Side-chain replacements in a minibinder for a MADS-box protein

The starting design was a 78-residue minibinder that laid a helix and a strand against a MADS-box domain-containing protein from rosids. All structures and outcomes described here were computed, and none was tested by experiment.

Target sequence: MGRVKIQMRKIVDRQQRNIAFAKRKSGLLKKAYELFILCDVQMVLIFFSPSGKLFMFDTKTRYCFLVKTLFKSHL

Starting design: HNNVPPTPPIHVKKKKLTKKERKKILRKLKQLVEETVDEFLEDLGGNVKATVNIYELNKEPDKLRIVVIIKFKEVPPQ

Here is the predicted structure of the unmutated complex.
């Protein structure tokens, strides 16, 4: 009974971590950009993921950079 | 009804922030970052810690520049 629920959570952990990280990062970046627009607050946000990937977001340019592959991202 | 235009005044390019307004913005940003990190840790399910550092780089009255560093790290089970 309880073992089935525990197994389901274990199976989801790794893949769900990547999805959740991207979702939470995007939400934070959106709010950071809103502060830039409303209050002229310039921010650079730097994230180190649990897997060691580095992401950098600059509210002035809206660029989000991944260490292995750098992509321009609009939020 | 107040008809405050969304456009800035003709001669002012930058918004000047008071010391009090600056503190409010930093407090809101800290709260936002902490809430987001807490949600992320909840989704990650256990063996991850986060550190958050917020640095104010510039104290000019017409600018507020901030660096936010969020580091997630797996920790060994204890």
């Amino acid at each position: 009974m309880g073992r089935v629920k525990i197994q389901m959570r274990k199976i989801v952990d790794r893949q769900q971590r990547n999805i959740a990280f991207a979702k939470r990062k995007s939400g934070l970046l959106k709010k950071a950009y809103e502060l830039f627009i409303l209050c002229d607050v310039q921010m650079v946000l730097i994230f180190f993921s649990p897997s060691g990937k580095l992401f950098m977001f600059d509210t002035k340019t809206r660029y989000c950079f991944l260490v292995k592959t750098l992509f321009k991202s609009h939020l | 009804h107040n008809n405050v235009p969304p456009t800035p005044p003709i001669h002012v390019k930058k918004k000047k922030l008071t010391k009090k307004e600056r503190k409010k913005i930093l407090r809101k940003l800290k709260q936002l970052v902490e809430e987001t990190v807490d949600e992320f840790l909840e989704d990650l399910g256990g063996n991850v810690k986060a550190t958050v550092n917020i640095y104010e780089l510039n104290k000019e009255p017409d600018k507020l520049r901030i660096v936010v560093i969020i580091k997630f790290k797996e920790v060994p089970p204890q």

The binder's second strand, from Leu64 to Phe72, paired through backbone hydrogen bonds with target Gln42, Val44, Ile46 and Phe48. Its helix ran along the target's helix, with binder Ile25, Leu29, Leu32, Thr36 and Phe40 covering a largely hydrophobic surface, while binder Glu39 and Asp43 formed salt bridges with target Arg24. Each variant was made from the working design, the best one up to that point, and compared with it.

The replacement F40M ranked higher. In the binder's helix, methionine lay against target Phe21 and Arg24, just as phenylalanine had, and nearby binder Leu44 gained a contact with target Pro50. A flexible hydrophobic chain may have fitted this space more easily than a rigid ring, although the contacts changed too little to establish that. Met40 entered the working design.

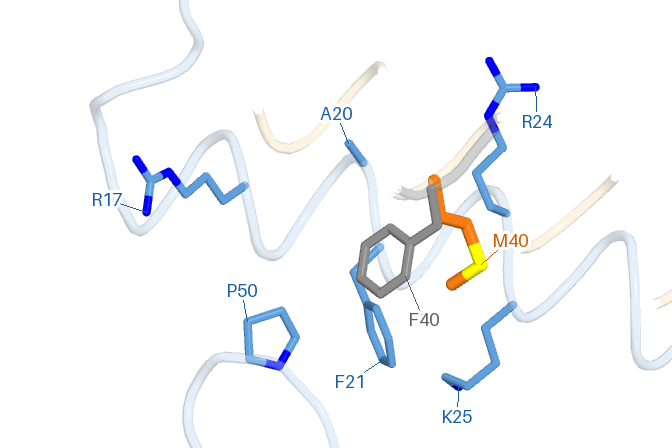
F40M near target Phe21 and Arg24, with the old side chain in gray, the new one in orange and target residues in blue. Each close-up shows one of several predicted models, with close polar atoms joined by dashes; the discussion ignores those that don't recur across predictions.

I70F, in the binder's pairing strand, left the ranking about the same. The ring kept isoleucine's contact with target Phe47 and also reached target Leu28. Elsewhere, binder Leu44 gained a backbone hydrogen bond to target Arg17 but left target Pro50, and binder Ile66 left target Met43. Gains and losses may have canceled, and the replacement was not kept.

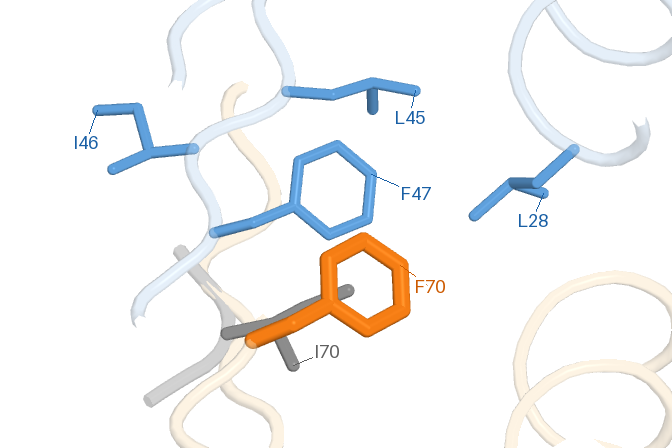
I70F with target Leu28, Leu45, Ile46 and Phe47.

R65I made no appreciable difference either. Binder Arg65 had rested on target Gln42 and hydrogen-bonded to it, whereas isoleucine hardly reached it. That side-chain bond at the end of the strand pairing therefore seemed dispensable. The working design retained arginine.

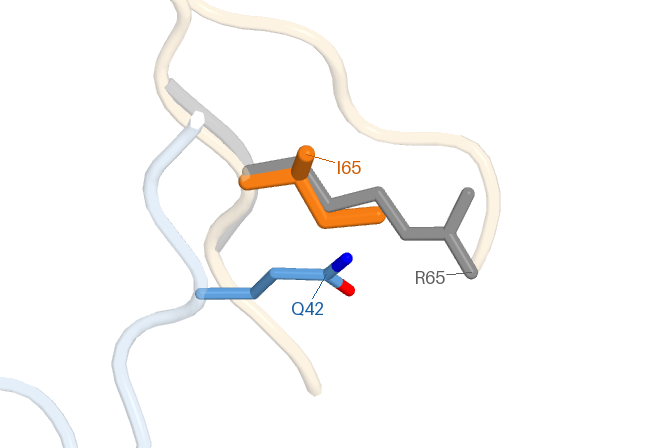
R65I beside target Gln42.

The pair V4T and L29E ranked far lower. Binder position 4, in a loop, had no lasting contact with the target in either form. In the helix, Leu29 had sat against target Leu35 and Met43, but glutamate only grazed target Cys39 and Val41. The cost of putting a charge in a hydrophobic patch was the likelier explanation, though neither replacement was tried alone.

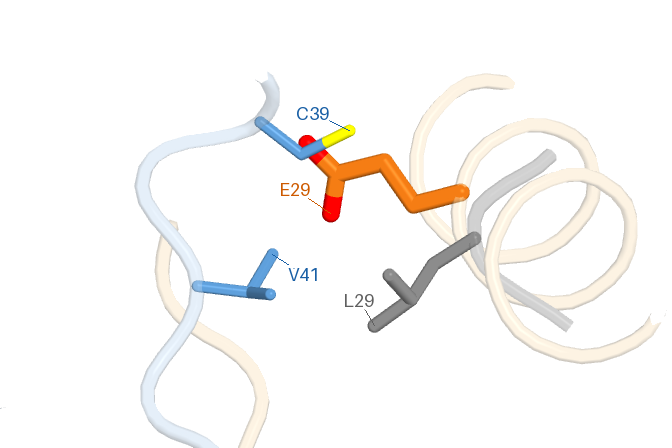
L29E near target Cys39 and Val41, with the old binder laid onto the new pose.

For L44Q with G46P, the predicted effect was positive. At the end of the binder's helix, glutamine preserved leucine's contacts with target Arg17 and Pro50 and added a hydrogen bond to the backbone of Arg17. In the adjoining loop, proline touched target Lys10, where glycine had made no steady contact. The amide offered a polar anchor and the proline may have stiffened the loop, but this variant could not separate their effects. Both joined Met40 in the working design.

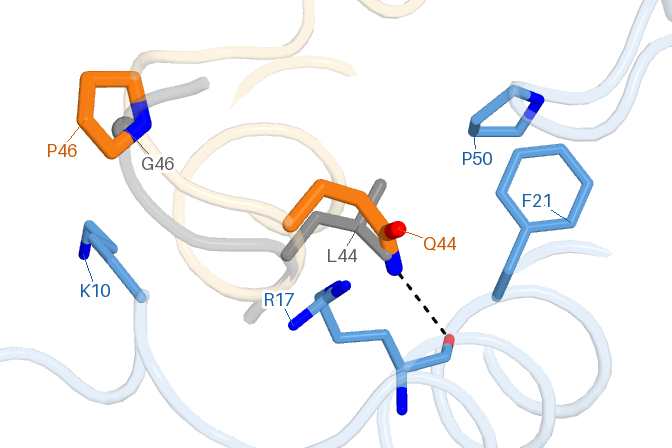
L44Q and G46P with target Lys10, Arg17, Phe21 and Pro50.

Combining K28Y with I70F was predicted to boost binding. Lys28 in the binder's helix had not engaged the target, whereas tyrosine lay on target Leu35. Binder Phe70 kept the contact with target Phe47 and extended to target Leu28 and Leu45. Meanwhile, binder Leu29 left target Leu35 and binder Val68 left target Leu45, so the rings appeared to take over hydrophobic surface from smaller neighbors. The earlier neutral result for I70F pointed toward Tyr28 or the combination, but it had come from a different background. Both replacements were carried forward.

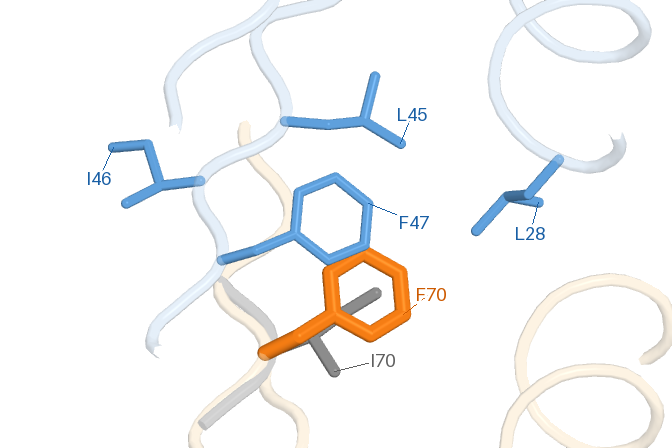
I70F among target Leu28, Leu45, Ile46 and Phe47.

The reversion Q44L ranked lower. Leucine still touched target Arg17 and reached target Phe21, but it lost the contact with target Pro50 and could not make the hydrogen bond to the Arg17 backbone. Because binder Pro46 remained in place, this showed that glutamine had a predicted benefit of its own, plausibly through that bond. Gln44 stayed.

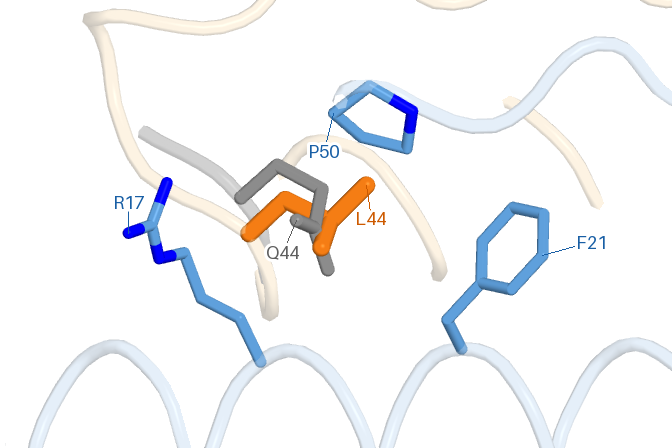
Q44L with target Arg17, Phe21 and Pro50.

With E39Q, the predicted effect was neutral. In the binder's helix, glutamine stayed against target Arg24 and exchanged the salt bridge for a hydrogen bond. A neutral polar partner apparently sufficed, perhaps because binder Asp43 still offered the arginine a negative charge. The working design kept Glu39.

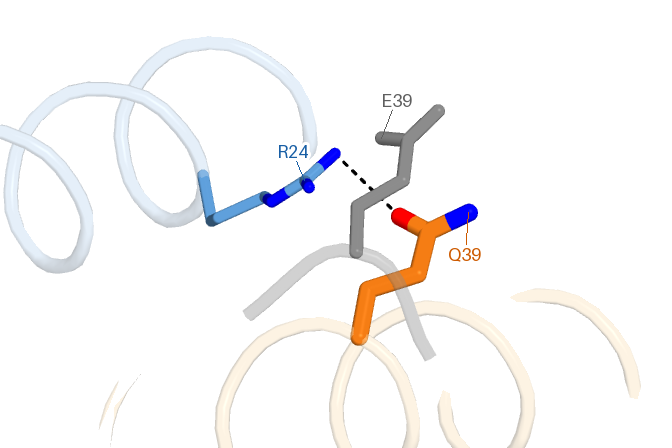
E39Q beside target Arg24.

E39R together with F72W was predicted to diminish binding. Binder Arg39 still touched target Arg24, but a salt bridge had given way to neighboring positive charges. At the far end of the binder's strand, tryptophan retained phenylalanine's contacts with target Phe21, Ser49 and Pro50, while binder Val48 lost its contact with that proline. Charge repulsion, crowding by the larger ring, or both could have been responsible.

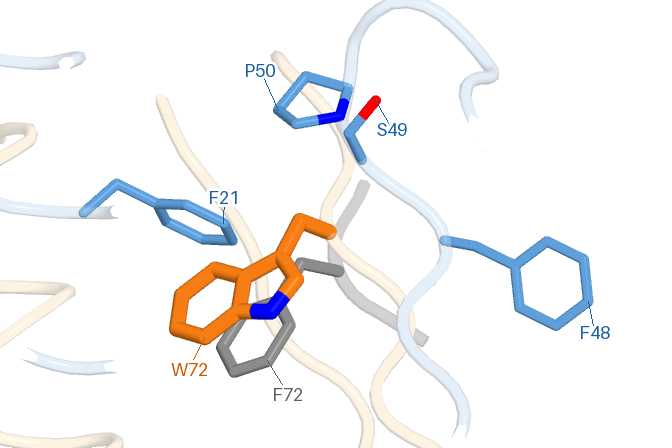
F72W with target Phe21, Phe48, Ser49 and Pro50.

The variant carrying E39H and V68A ranked level with the working design and was set aside. Histidine rested on target Arg24 without a salt bridge, again suggesting that this bridge was optional. Binder Ala68 kept the backbone hydrogen bonds to target Val44 and Ile46. Those bonds were all that valine had been contributing to the interface in the working design, which may explain why shortening it was tolerated.

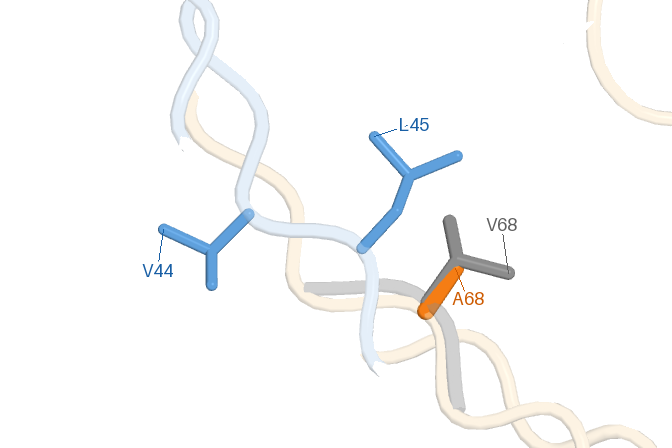
V68A beside target Val44 and Leu45.

I66H plus F72Y had a negative predicted effect. Binder His66 kept its backbone bonds but gave up isoleucine's contact with target Met43, and the neighboring Leu64 and Arg65 lost their hydrogen bonds to target Gln42. Binder Tyr72 reproduced the contacts of phenylalanine. The disturbance around position 66 suggested that a polar ring suited this hydrophobic spot poorly, although a cost from tyrosine's hydroxyl could not be excluded.

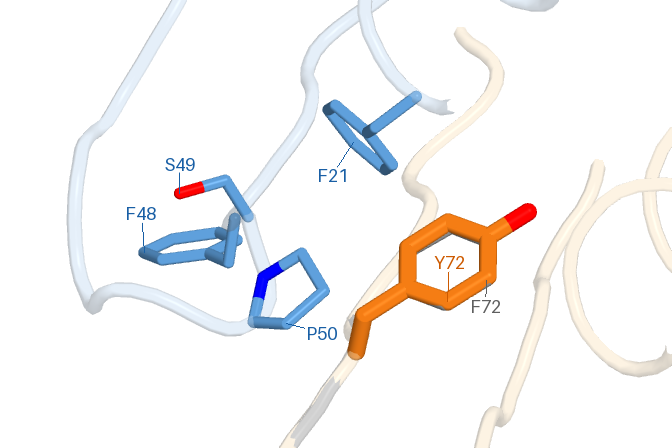
F72Y with target Phe21, Phe48, Ser49 and Pro50.

Introducing L64F and I66L produced essentially no change in rank. Binder Phe64 covered target Val41 as leucine had, and binder Leu66 touched Val41 as well as target Met43. With the backbone bonds at both positions intact, this end of the strand seemed to accept hydrophobic side chains of different shapes. Neither replacement was adopted.

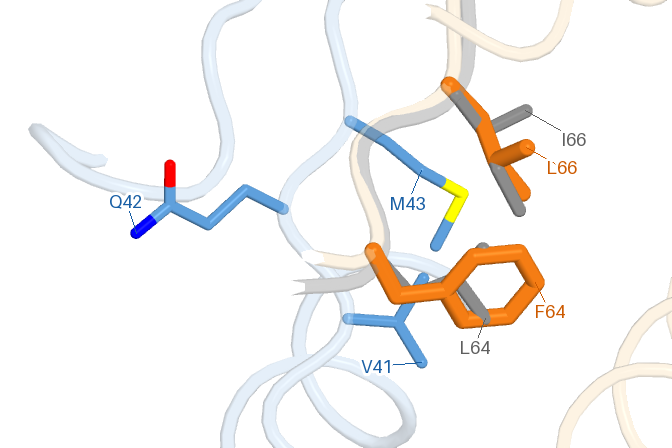
L64F and I66L with target Val41, Gln42 and Met43.

D43G with F70H was predicted to diminish binding sharply. Glycine removed the binder helix's contact with target Ala20 and the salt bridge from Asp43 to target Arg24, and it may also have loosened the helix. In the strand, histidine stayed on target Phe47 but no longer reached target Leu28 or Leu45. An electrostatic contact and hydrophobic packing were lost together, so the decline could not be assigned to either.

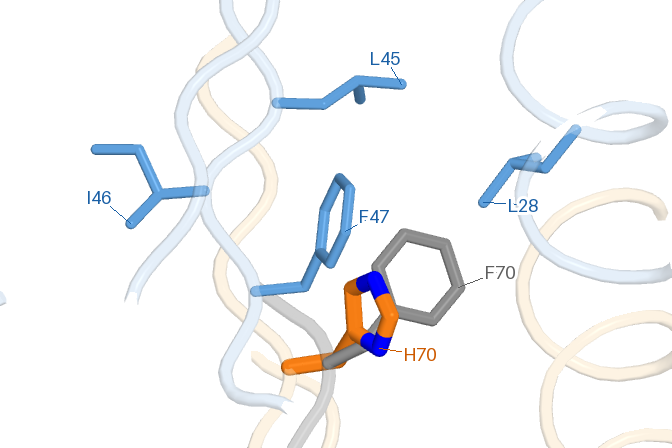
F70H with target Leu28, Leu45, Ile46 and Phe47.

On its own, I25Y ranked far lower. Ile25, early in the binder's helix, had nestled against target Cys39 and Val41, while tyrosine made only a glancing contact with Cys39. The binder moved on the target, and its Tyr28, Leu29 and Leu32 came away from target Leu35, Met43 and Leu28, respectively. The site probably lacked room for a long aromatic side chain.

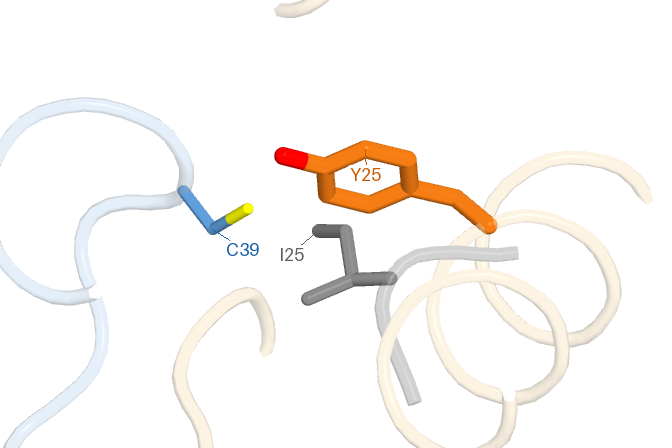
I25Y near target Cys39, with the old binder laid onto the new pose.

The predicted effect of V68Y with F72T was strongly negative. Binder Tyr68 gained a contact with target Leu45, though binder Phe70 lost its own. Binder Thr72 hydrogen-bonded to the backbone of target Phe48 but left target Phe21, Ser49 and Pro50 without the ring that had covered them. That lost packing was a plausible cause, with crowding at position 68 another.

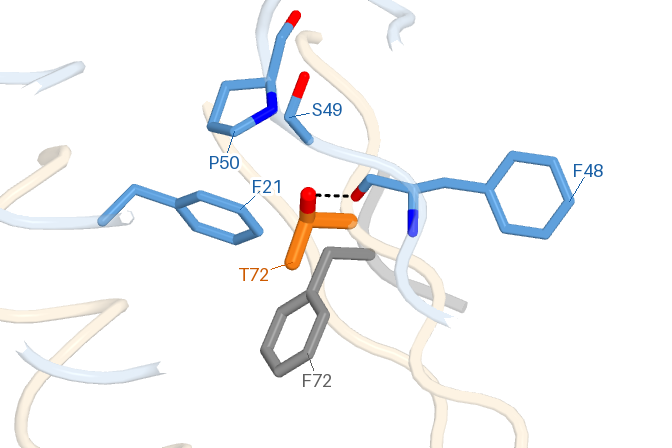
F72T with target Phe21, Phe48, Ser49 and Pro50.

K13E left the ranking essentially unchanged and was not kept. This binder loop residue had only brushed target Asp40 as lysine and made no consistent contact as glutamate. It probably lay too far out on the periphery for a charge reversal to matter.

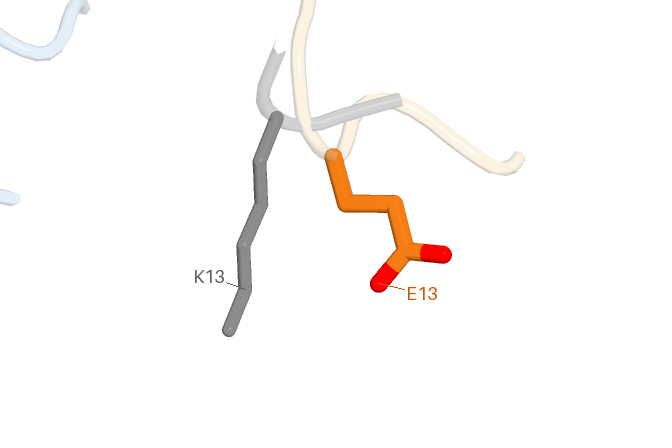
K13E, with no target residue close enough to be drawn.

L32I with V68L also ranked about the same, and the working design stood. In the binder's helix, isoleucine matched leucine's contacts with target Leu28 and Lys31. In the strand, Leu68 reached target Met43 and Leu45, but binder Ile66 lost Met43. The hydrophobic packing seemed to have been redistributed with little net gain.

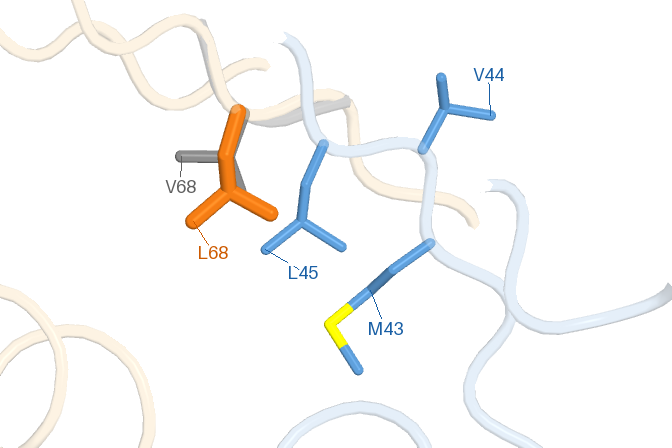
V68L with target Met43, Val44 and Leu45.

The single replacement F72N was predicted to diminish binding greatly. Asparagine made a hydrogen bond to the backbone of target Pro50, but the packing on target Phe21, Ser49 and Pro50 disappeared, as did the backbone bond to target Phe48. The binder shifted, and even its distant Arg65 and Ile66 lost hydrogen bonds to target Gln42. The ring at position 72 thus appeared to help hold the whole strand in place.

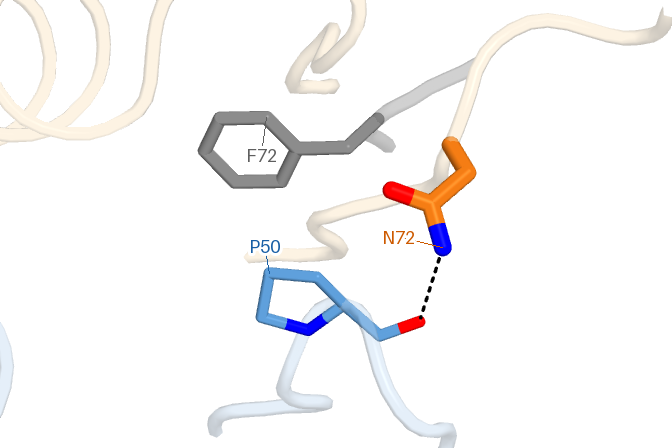
F72N near target Pro50, with the old binder laid onto the new pose.

Q44L paired with I69T ranked far lower. Binder Leu44 touched only target Phe21, giving up Arg17 and Pro50. Binder Ile69 had spanned target Ile46 and Phe48, but the smaller, more polar threonine reached only Phe48. The binder settled in a different position and lost some of the backbone bonds between the strands. Since Q44L alone had cost less, I69T probably added to the damage.

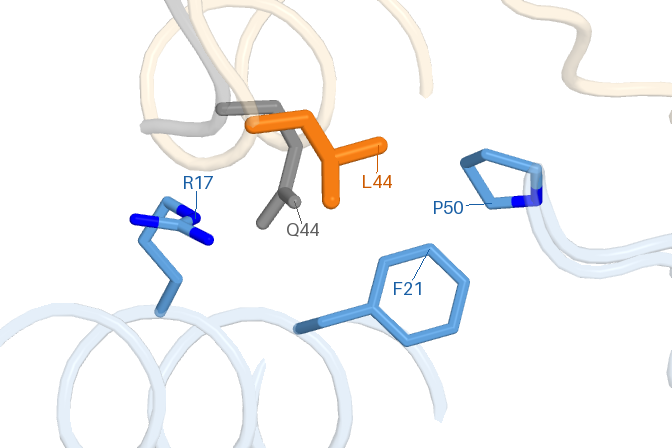
Q44L near target Arg17, Phe21 and Pro50.

The best design overall carried K28Y, F40M, L44Q, G46P and I70F. It ranked far higher than the starting design, and its interface was predicted with confidence.

Final design: HNNVPPTPPIHVKKKKLTKKERKKILRYLKQLVEETVDEMLEDQGPNVKATVNIYELNKEPDKLRIVVIFKFKEVPPQ

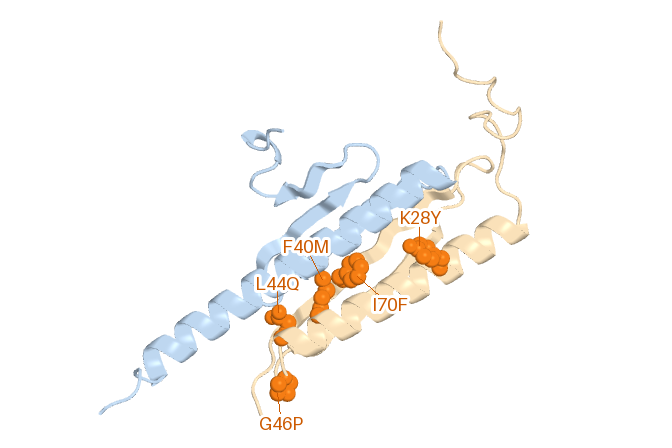
The whole final complex, with the target in pale blue, the binder in pale orange and the side chains that differ from the start as orange spheres.

The predictions favored a binder that paired a strand with target residues 42 to 48 and covered the adjacent hydrophobic surface with a helix. In the binder's strand, they favored phenylalanine at 72 against target Phe21 and Pro50, and hydrophobic side chains at 64, 66, 69 and 70, with some latitude at 65 and 68. In its helix, they favored compact aliphatic residues at 25, 29 and 32, flexible methionine at 40, and glutamine at 44 to bond with the backbone of target Arg17. Tyr28 on target Leu35 was favored in combination with Phe70. Facing target Arg24, the best design retained Asp43, while position 39 accepted acidic or neutral polar residues.

The clearest things to avoid, by prediction, were a bulky ring at binder position 25, a small polar residue at 72 and a return to leucine at 44. Paired replacements also cautioned, less conclusively, against a charge at 29, arginine at 39, glycine at 43, and polar side chains at 66, 69 or 70.